# An antibody Fv against a DUF5348 domain-containing protein

The starting design is an antibody Fv that sits across several strands and adjoining loops of its target, a DUF5348 domain-containing protein from Eubacteriales. Every complex described here is a computed model, and every binding outcome is a prediction, not a measurement.

Target sequence: MKLGLCAEDAVTHNLTVVWTGLDAGELKEGEQLEIQVAGHWIEVELERDPDGGWSWRDLETGWSLKRTDVAPVSVRKIDA

Starting design: VH: QITLKESGPTLVKPTQTLTLTCTFSGFSLSDGLEEDSWIRQPPGKALEWLASIFPKDIKIYNPSLKSRLTVTKDTSKNQVVLTMTNMDPVDTATYYCARALGGKSKYWGQGTLVTVSS VL: DIQMTQSPSSLSTSVGDRVTITCRASQDIDGFLAWYQQKPGKAPKLLIYDADNLASGVASRFSGSGSGTDFTFTISSLQPEDVATYFCQQVYAFTSTFGQGTKLEIK

Computed backbone of the complex, before any changes:
């Protein structure tokens, strides 16, 4: 299973990911993946906020976490 | 082939800040998917990874040293710079920069010995 | 943090002998493991990438195998120029870590 690091691009403000093996891409609104929060993996959906920012919607609880930290977030894909 | 060379002070006093520069030269094989890293090795001891800059300027630091490290990259100067604060004699080591390309190859500088003592 | 435990710490064998060095990862790293050779006073040299792929220009007596948590590095027939310290490195996590090294000597 590949790991990813997600960060906001300083110029475009899109969310970019670097995957294990140095592959790179962008996350799209509505994409589902796991993010690591306090050492735990949670399944989320990426949301585009009305203000142009990004939020993670927890797929189990429905709560949204506003993305306010500029530090990279660990991500991984959900197995199909 | 690319060539890497570390430059900076070889002697640093305790509590001072170390600044090291890695300069890249020669053929570029990069397609923008490189990892640039700093690694150190105390005399006679194992390699310790310090920091990396991944594609899209994503910076990752060794968690045990994170509060002391800053890494930056200036592509116009072909340089990667490491800053390490509050140096201590236990930080005496050979410091290497390295570049990994596509996971299949890795180029290392020759290393620079940094001694931390009064 | 992923710890890499390398064994043995040192090894003394004869020219022509088969050498085996192991690394164990504290968690599954798939096949994202590299092996390096380091001679005194020199930077490490990449020998094996992705656990079992020979790097360009590296002699065919060197090989690697394994996946998950257990990895093996082999020199099929030790040559005098192979005296060095050998390291593994996991490159699965972005916080990369190295094994502590195996010093290889000739009797």
């Amino acid at each position: 299973m590949k790991l990813g690091l997600c960060a906001e691009d300083a110029v475009t403000h899109n969310l970019t990911v670097v995957w294990t093996g140095l592959d790179a891409g962008e996350l799209k609104e509505g994409e589902q993946l796991e993010i690591q929060v306090a050492g735990h993996w949670i399944e989320v959906e990426l949301e585009r906020d009305p203000d142009g920012g990004w939020s993670w919607r927890d797929l189990e609880t429905g709560w949204s976490l506003k993305r306010t930290d500029v530090a990279p977030v660990s991500v991984r894909k959900i197995d199909a | 082939q690319i060539t890497l060379k570390e430059s900076g002070p070889t002697l640093v006093k305790p509590t001072q800040t170390l600044t090291l520069t890695c300069t890249f030269s020669g053929f570029s094989l990069s397609d923008g998917l490189e990892e640039d890293s700093w690694i150190r090795q105390p005399p006679g001891k194992a390699l310790e990874w310090l920091a990396s800059i991944f594609p899209k300027d994503i910076k990752i630091y060794n968690p045990s040293l994170k509060s002391r490290l800053t890494v930056t990259k200036d592509t116009s100067k072909n340089q990667v710079v490491l800053t390490m604060t509050n140096m201590d004699p236990v930080d005496t080591a050979t410091y290497y920069c390295a570049r990994a390309l596509g996971g299949k190859s890795k180029y290392w500088g020759q290393g620079t010995l940094v001694t931390v003592s009064s | 943090d992923i710890q890499m435990t390398q064994s043995p710490s040192s090894l003394s064998t004869s020219v022509g002998d088969r050498v085996t060095i192991t690394c164990r990862a504290s968690q599954d790293i798939d096949g994202f493991l590299a092996w390096y050779q380091q001679k005194p006073g020199k930077a490490p040299k990449l020998l094996i990438y992705d656990a079992d792929n020979l790097a360009s220009g590296v002699a065919s007596r060197f090989s690697g195998s394994g996946s998950g948590t257990d990895f093996t590095f082999t020199i099929s027939s030790l040559q005098p120029e192979d005296v060095a310290t050998y390291f593994c490195q996991q490159v699965y996590a972005f916080t990369s870590t190295f094994g502590q090294g195996t010093k290889l000597e000739i009797k």

Binder residues carry H: for the heavy chain or L: for the light chain, and unprefixed residues belong to the target. Numbering is sequential along each chain, not by an antibody scheme.

The heavy chain covers a mostly hydrophobic surface. H:Glu35 in CDR-H1 and H:Phe54 in CDR-H2 rest against target Leu22. Further along CDR-H2, H:Pro55 meets Val18, H:Ile58 lies against Leu5, Ala7 and Pro72, and H:Ile60 also touches Leu5.

In the light chain, L:Phe32 of CDR-L1 leans on Thr20. In CDR-L3, L:Tyr92 engages the target's N-terminus and Thr20, while L:Phe94 spans Leu3, Gly4, Leu5, Val18 and Trp19. Each candidate is compared with its parent, the best design up to that point.

## L:p.Phe32Thr

The replacement L:p.Phe32Thr in CDR-L1 makes the Fv much less likely to bind, by the model. The parent's phenyl ring rests on Thr20 in a target loop, whereas the candidate cannot be placed reliably on the target. Threonine is short and polar, and probably cannot cover the same surface. The starting design remains the parent.

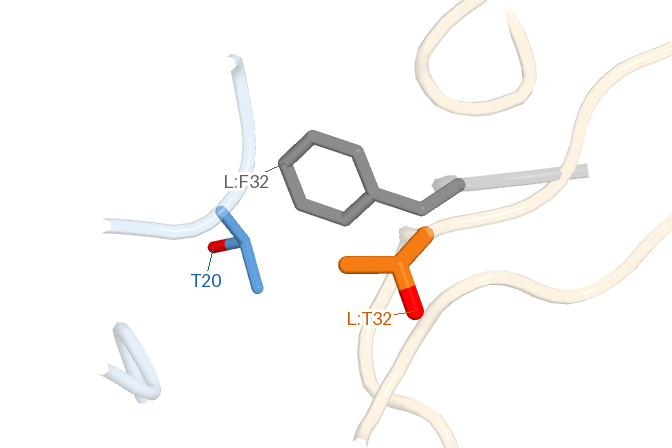
L:p.Phe32Thr beside target Thr20, with the old side chain in gray, the new one in orange and the target's residues in blue. The close-ups each come from a single predicted structure, whose polar contacts are dashed; some don't hold up in repeat predictions, and the text doesn't count them.

## L:p.Phe32Pro

With L:p.Phe32Pro, predicted binding is again far less likely, and the parent is kept. No dependable complex shows what becomes of the Thr20 contact. Proline restricts the backbone, but since threonine also fares badly, loss of the broad aromatic face is the simpler inference.

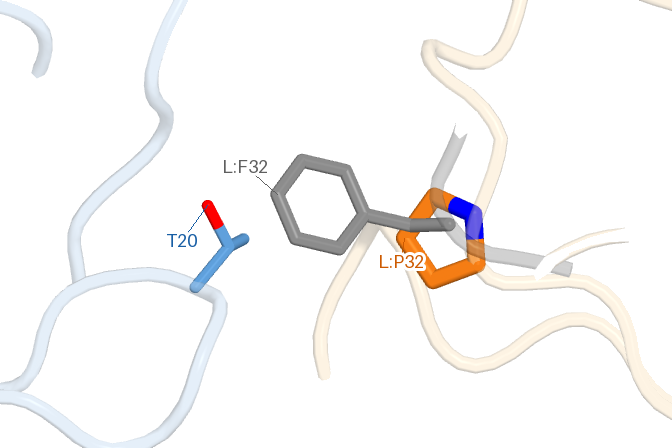
L:p.Phe32Pro beside target Thr20.

## L:p.Tyr92Val

The model rates L:p.Tyr92Val, in CDR-L3, less likely to bind. The parent's tyrosine lies against Met1 and Leu3 and hydrogen-bonds to the Met1 backbone, while its own backbone bonds to Thr20. The candidate's placement is uncertain, but valine has neither the ring nor the hydroxyl and may fall short of the target's N-terminus. It is not carried forward.

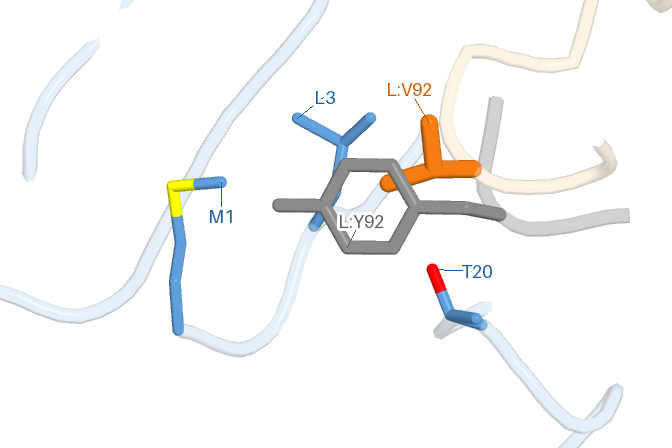
L:p.Tyr92Val with target Met1, Leu3 and Thr20.

## H:p.Ile58Asp/L:p.Val91Gly

Together, H:p.Ile58Asp/L:p.Val91Gly give a candidate predicted to be much less likely to bind. In the parent, H:Ile58 covers the nonpolar patch of Leu5, Ala7 and Pro72, and L:Val91 in CDR-L3 only grazes Thr20. The candidate has no trustworthy pose. Burying a carboxylate on that patch would be costly, and glycine could loosen CDR-L3, but the two effects cannot be separated. Neither replacement is kept.

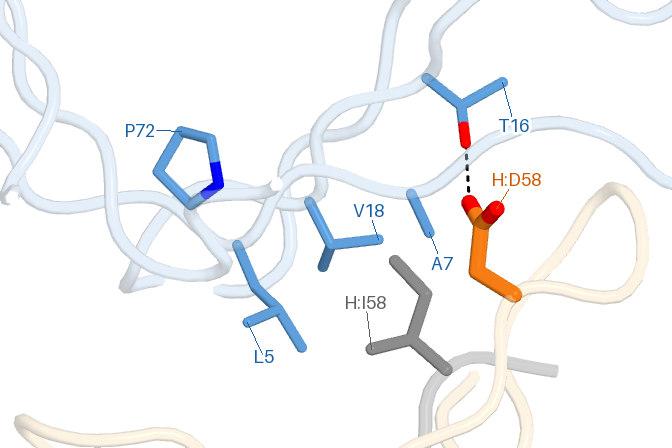
H:p.Ile58Asp with target Leu5, Ala7, Thr16, Val18 and Pro72.

## L:p.Tyr92Leu

L:p.Tyr92Leu lowers the modeled likelihood of binding, so the parent stands. Leucine reaches further than valine and could in principle offer nonpolar contact to Met1 and Leu3, yet the model settles on no clear arrangement. The two results suggest that hydrophobicity alone is not enough here, and that tyrosine's ring or hydroxyl matters.

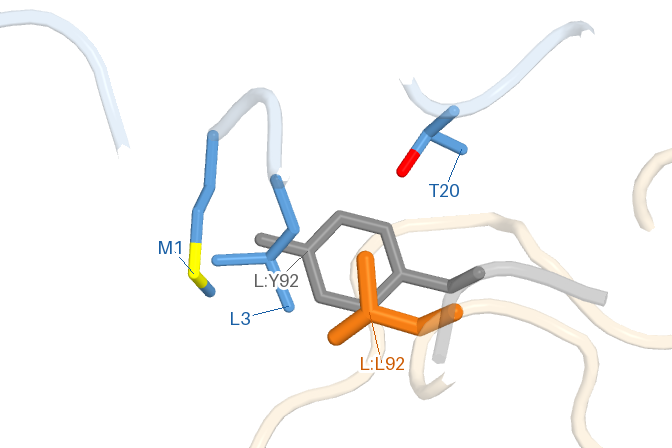
L:p.Tyr92Leu with target Met1, Leu3 and Thr20.

## H:p.Ile58Phe

A candidate carrying H:p.Ile58Phe in CDR-H2 is far less likely to bind, by the model, and is set aside. Its contacts cannot be read with confidence. Phenylalanine preserves the nonpolar character that suits Leu5, Ala7 and Pro72, so shape is the probable difficulty: a long, flat ring may not fit where compact, branched isoleucine does.

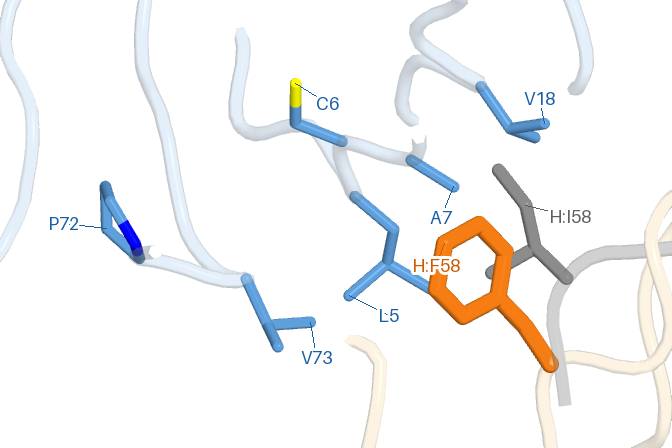
H:p.Ile58Phe among target Leu5, Cys6, Ala7, Val18, Pro72 and Val73.

## H:p.Ile58Tyr

Predicted binding also becomes much less likely with H:p.Ile58Tyr. Tyrosine brings similar bulk and a polar hydroxyl to the patch that isoleucine covers, and again no reliable complex emerges. Both aromatic results point to a site with little tolerance for a larger side chain. The parent retains H:Ile58.

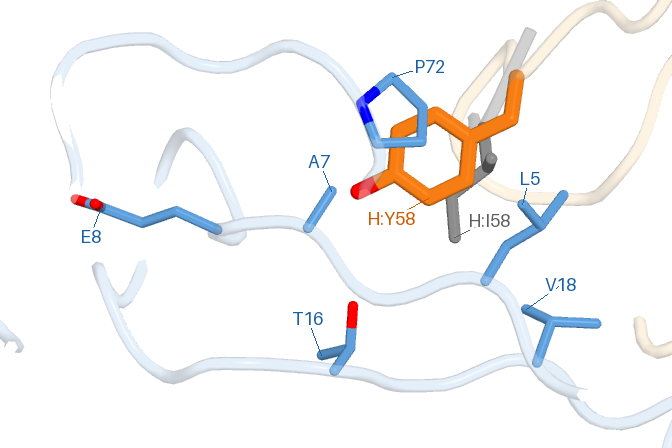
H:p.Ile58Tyr among target Leu5, Ala7, Glu8, Thr16, Val18 and Pro72.

## L:p.Phe32Trp

The replacement L:p.Phe32Trp makes the Fv more likely to bind, by the model. Where phenylalanine rests on Thr20, the larger indole extends to Lys2 and Gly21 as well. Nearby, L:Tyr92 gains contact with Lys2 and loses its hydrogen bond to the Met1 backbone.

A broad aromatic surface appears to suit these target loops, which also fits the poor showing of threonine and proline. This candidate becomes the parent.

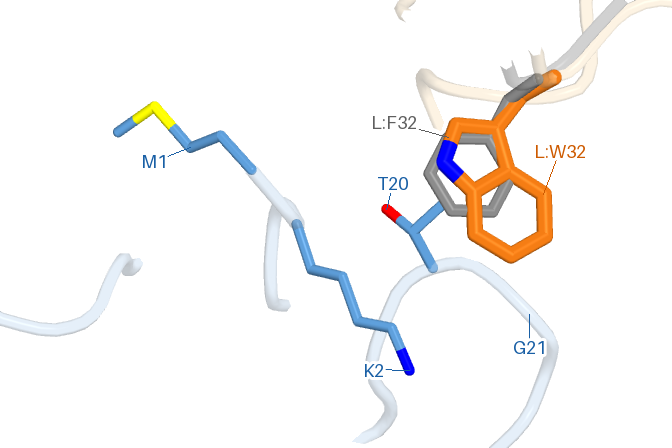
L:p.Phe32Trp with target Met1, Lys2, Thr20 and Gly21.

## H:p.Glu35Gly

With H:p.Glu35Gly in CDR-H1, the model finds binding far less likely. The parent's glutamate lies against Leu22, and the candidate has no well-defined position on the target. Although glutamate is charged, its methylene groups can pack against a leucine. Glycine removes that surface and adds backbone freedom, either of which might account for the loss. The glutamate stays.

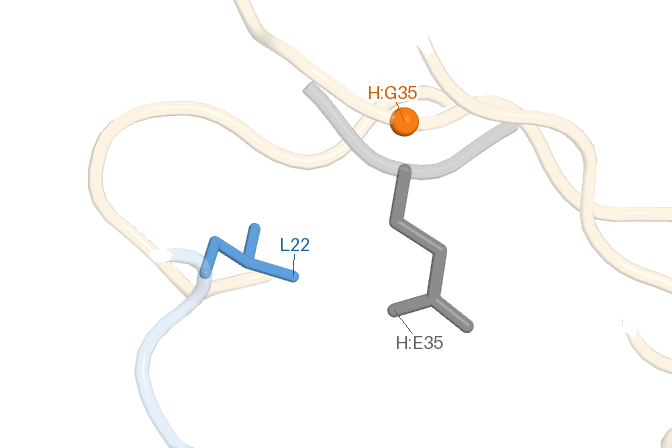
H:p.Glu35Gly near target Leu22, with the candidate laid onto the parent's pose.

## H:p.Glu35Thr/H:p.Gly102Phe

The pair H:p.Glu35Thr/H:p.Gly102Phe is predicted to be much less likely to bind and is not adopted. In the parent, H:Glu35 contacts Leu22, while H:Gly102 in CDR-H3 just brushes Gly21 and Leu22. The new complex is too uncertain to interpret. Threonine may be too short, or phenylalanine may crowd the space beside the target, and the result does not distinguish between them.

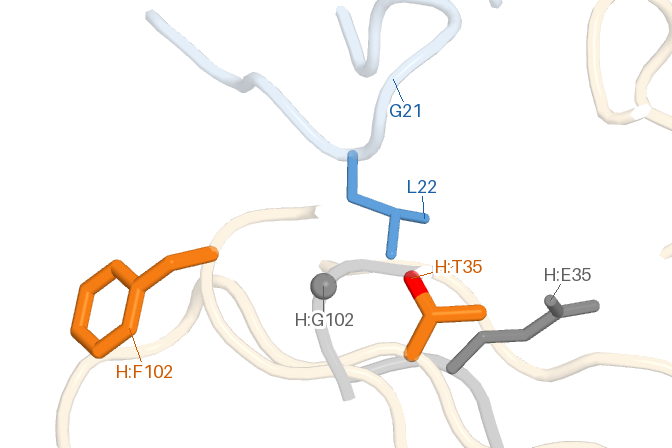
H:p.Glu35Thr/H:p.Gly102Phe with target Gly21 and Leu22.

## L:p.Tyr92Phe

By the model, L:p.Tyr92Phe leaves the Fv about as likely to bind as its parent. Phenylalanine keeps the contacts with Lys2 and Leu3 and the backbone hydrogen bond to Thr20. Both it and L:Asp30 also come to touch Met1.

Set beside valine and leucine, tested in the earlier parent, this suggests that the ring matters and the hydroxyl is dispensable. With no clear gain, tyrosine is retained.

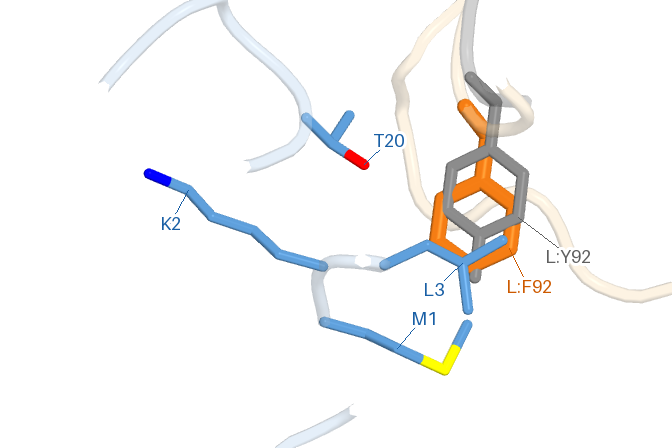
L:p.Tyr92Phe with target Met1, Lys2, Leu3 and Thr20.

## H:p.Leu33Gly/H:p.Ala100Arg

Combining H:p.Leu33Gly/H:p.Ala100Arg raises the predicted likelihood of binding. In CDR-H1, H:Leu33 only skims Leu22 and Ala24, and glycine keeps a marginal contact with Leu22. In CDR-H3, H:Ala100 scarcely reaches Leu22, whereas arginine packs against it.

Arginine's long aliphatic stem plausibly helps cover the leucine, while little contact is given up at H:33. Neither replacement is tested alone, so the credit belongs to the pair, and both enter the new parent.

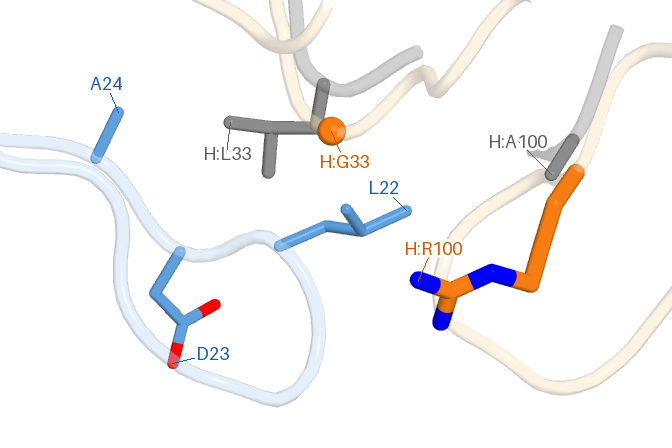
H:p.Leu33Gly/H:p.Ala100Arg with target Leu22, Asp23 and Ala24.

## H:p.Gly33Asn

The modeled likelihood of binding is essentially unchanged by H:p.Gly33Asn. Glycine grazes Leu22, and asparagine makes similarly faint contact with Leu22 and Ala24. The side chain at this CDR-H1 position seems to contribute little, and the parent keeps glycine.

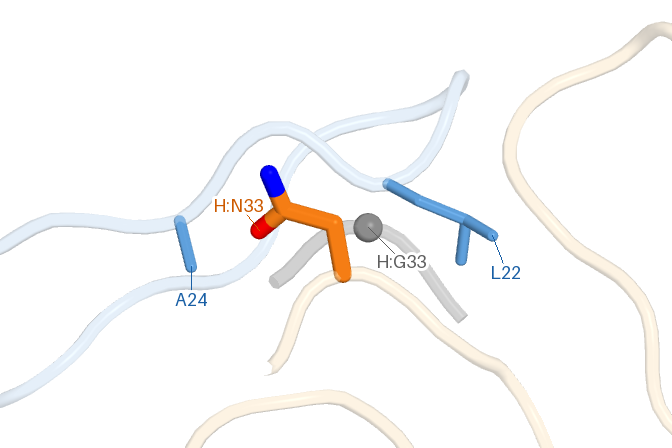
H:p.Gly33Asn near target Leu22 and Ala24.

## H:p.Pro55Leu

The model rates H:p.Pro55Leu, in CDR-H2, more likely to bind. Leucine preserves proline's contact with Val18 and also reaches Ala24, another nonpolar strand residue. Its neighbor H:Lys56 leaves Thr16 and Ala24 and forms a salt bridge with Asp9. Meanwhile H:Gly33 gains a backbone-to-backbone hydrogen bond with Leu22, and H:Ile58 loses a contact it has with Val18 in the parent.

The benefit may come both from leucine's reach and from freeing the loop of proline's constraint. This candidate takes over as the parent.

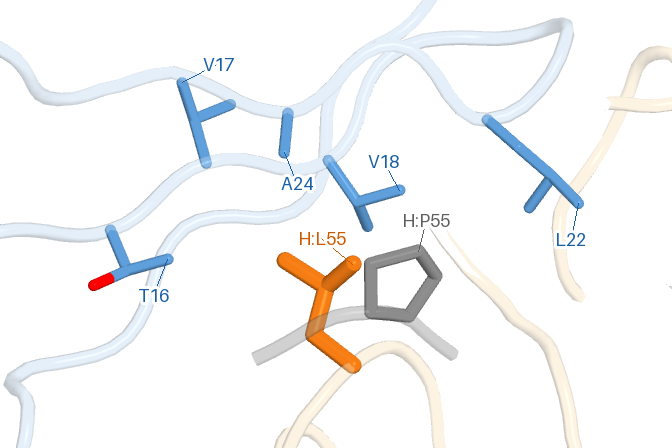
H:p.Pro55Leu with target Thr16, Val17, Val18, Leu22 and Ala24.

## H:p.Phe54Leu/H:p.Leu55Arg

With the adjacent CDR-H2 replacements H:p.Phe54Leu/H:p.Leu55Arg, binding is predicted to be less likely. The parent's H:Phe54 spans Leu5, Val18 and Leu22, but leucine there retains only Val18. At H:55, packing against Val18 and Ala24 gives way to glancing contact between arginine and Val18, Leu22 and Ala24. Elsewhere, H:Lys56 regains Thr16, H:Ile58 loses it, and L:Phe94 loses Leu3.

Thinner coverage of the hydrophobic strands is a reasonable explanation, though neither replacement can be blamed alone. The parent is kept.

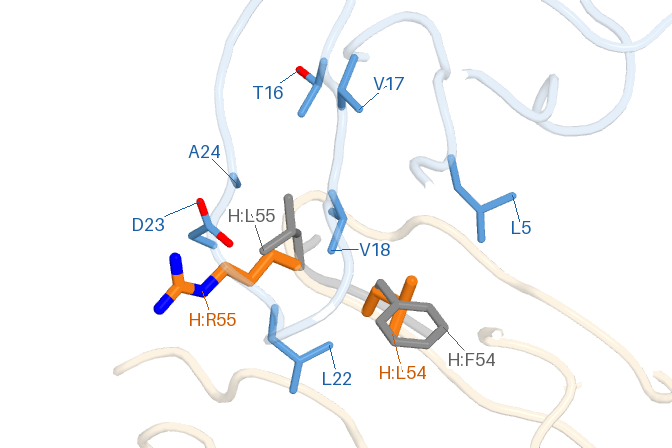
H:p.Phe54Leu/H:p.Leu55Arg with target residues including Leu5, Thr16, Val18, Leu22 and Ala24.

## The final design and what the target favors

The best design of the series carries H:p.Leu33Gly/H:p.Pro55Leu/H:p.Ala100Arg/L:p.Phe32Trp. By the model, it is far more likely to bind than the starting design, and its interface is predicted with confidence.

Final design: VH: QITLKESGPTLVKPTQTLTLTCTFSGFSLSDGGEEDSWIRQPPGKALEWLASIFLKDIKIYNPSLKSRLTVTKDTSKNQVVLTMTNMDPVDTATYYCARRLGGKSKYWGQGTLVTVSS VL: DIQMTQSPSSLSTSVGDRVTITCRASQDIDGWLAWYQQKPGKAPKLLIYDADNLASGVASRFSGSGSGTDFTFTISSLQPEDVATYFCQQVYAFTSTFGQGTKLEIK

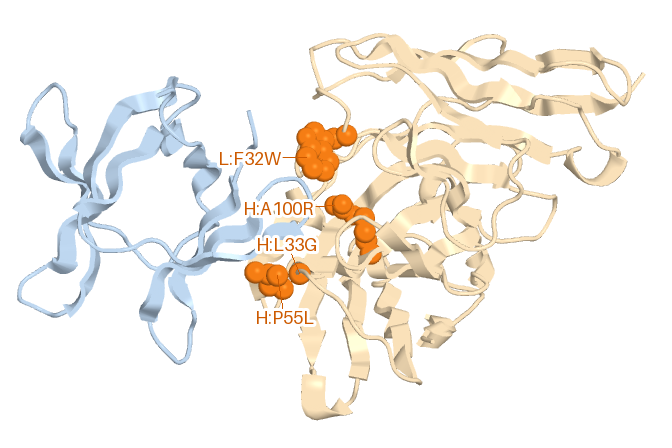
The whole final complex, with the target in pale blue, the binder in pale orange and the side chains that differ from the start as orange spheres.

Over the target's N-terminus and the Thr20 loop, the predictions favor aromatic side chains. Tryptophan does best among those tried at L:32, and either tyrosine or phenylalanine serves at L:92. L:Phe94 makes broad contact alongside them, although it is never varied.

On the strands, the predictions favor nonpolar side chains of suitable shape: isoleucine at H:58 against Leu5, Ala7 and nearby Pro72, with phenylalanine at H:54 and leucine at H:55 around Val18. H:Ile60 on Leu5 and the salt bridge from H:Lys56 to Asp9 complete this region, but neither is tested directly. Around Leu22, the favored arrangement has the long side chains of H:Glu35 and H:Arg100, while H:33 accepts glycine or asparagine.

The predictions argue against smaller, nonaromatic residues at L:32 and L:92, aromatic rings at H:58, and glycine at H:35. Aspartate at H:58, glycine at L:91, threonine at H:35, phenylalanine at H:102, leucine at H:54 and arginine at H:55 also call for caution, though the evidence against each comes only from paired replacements.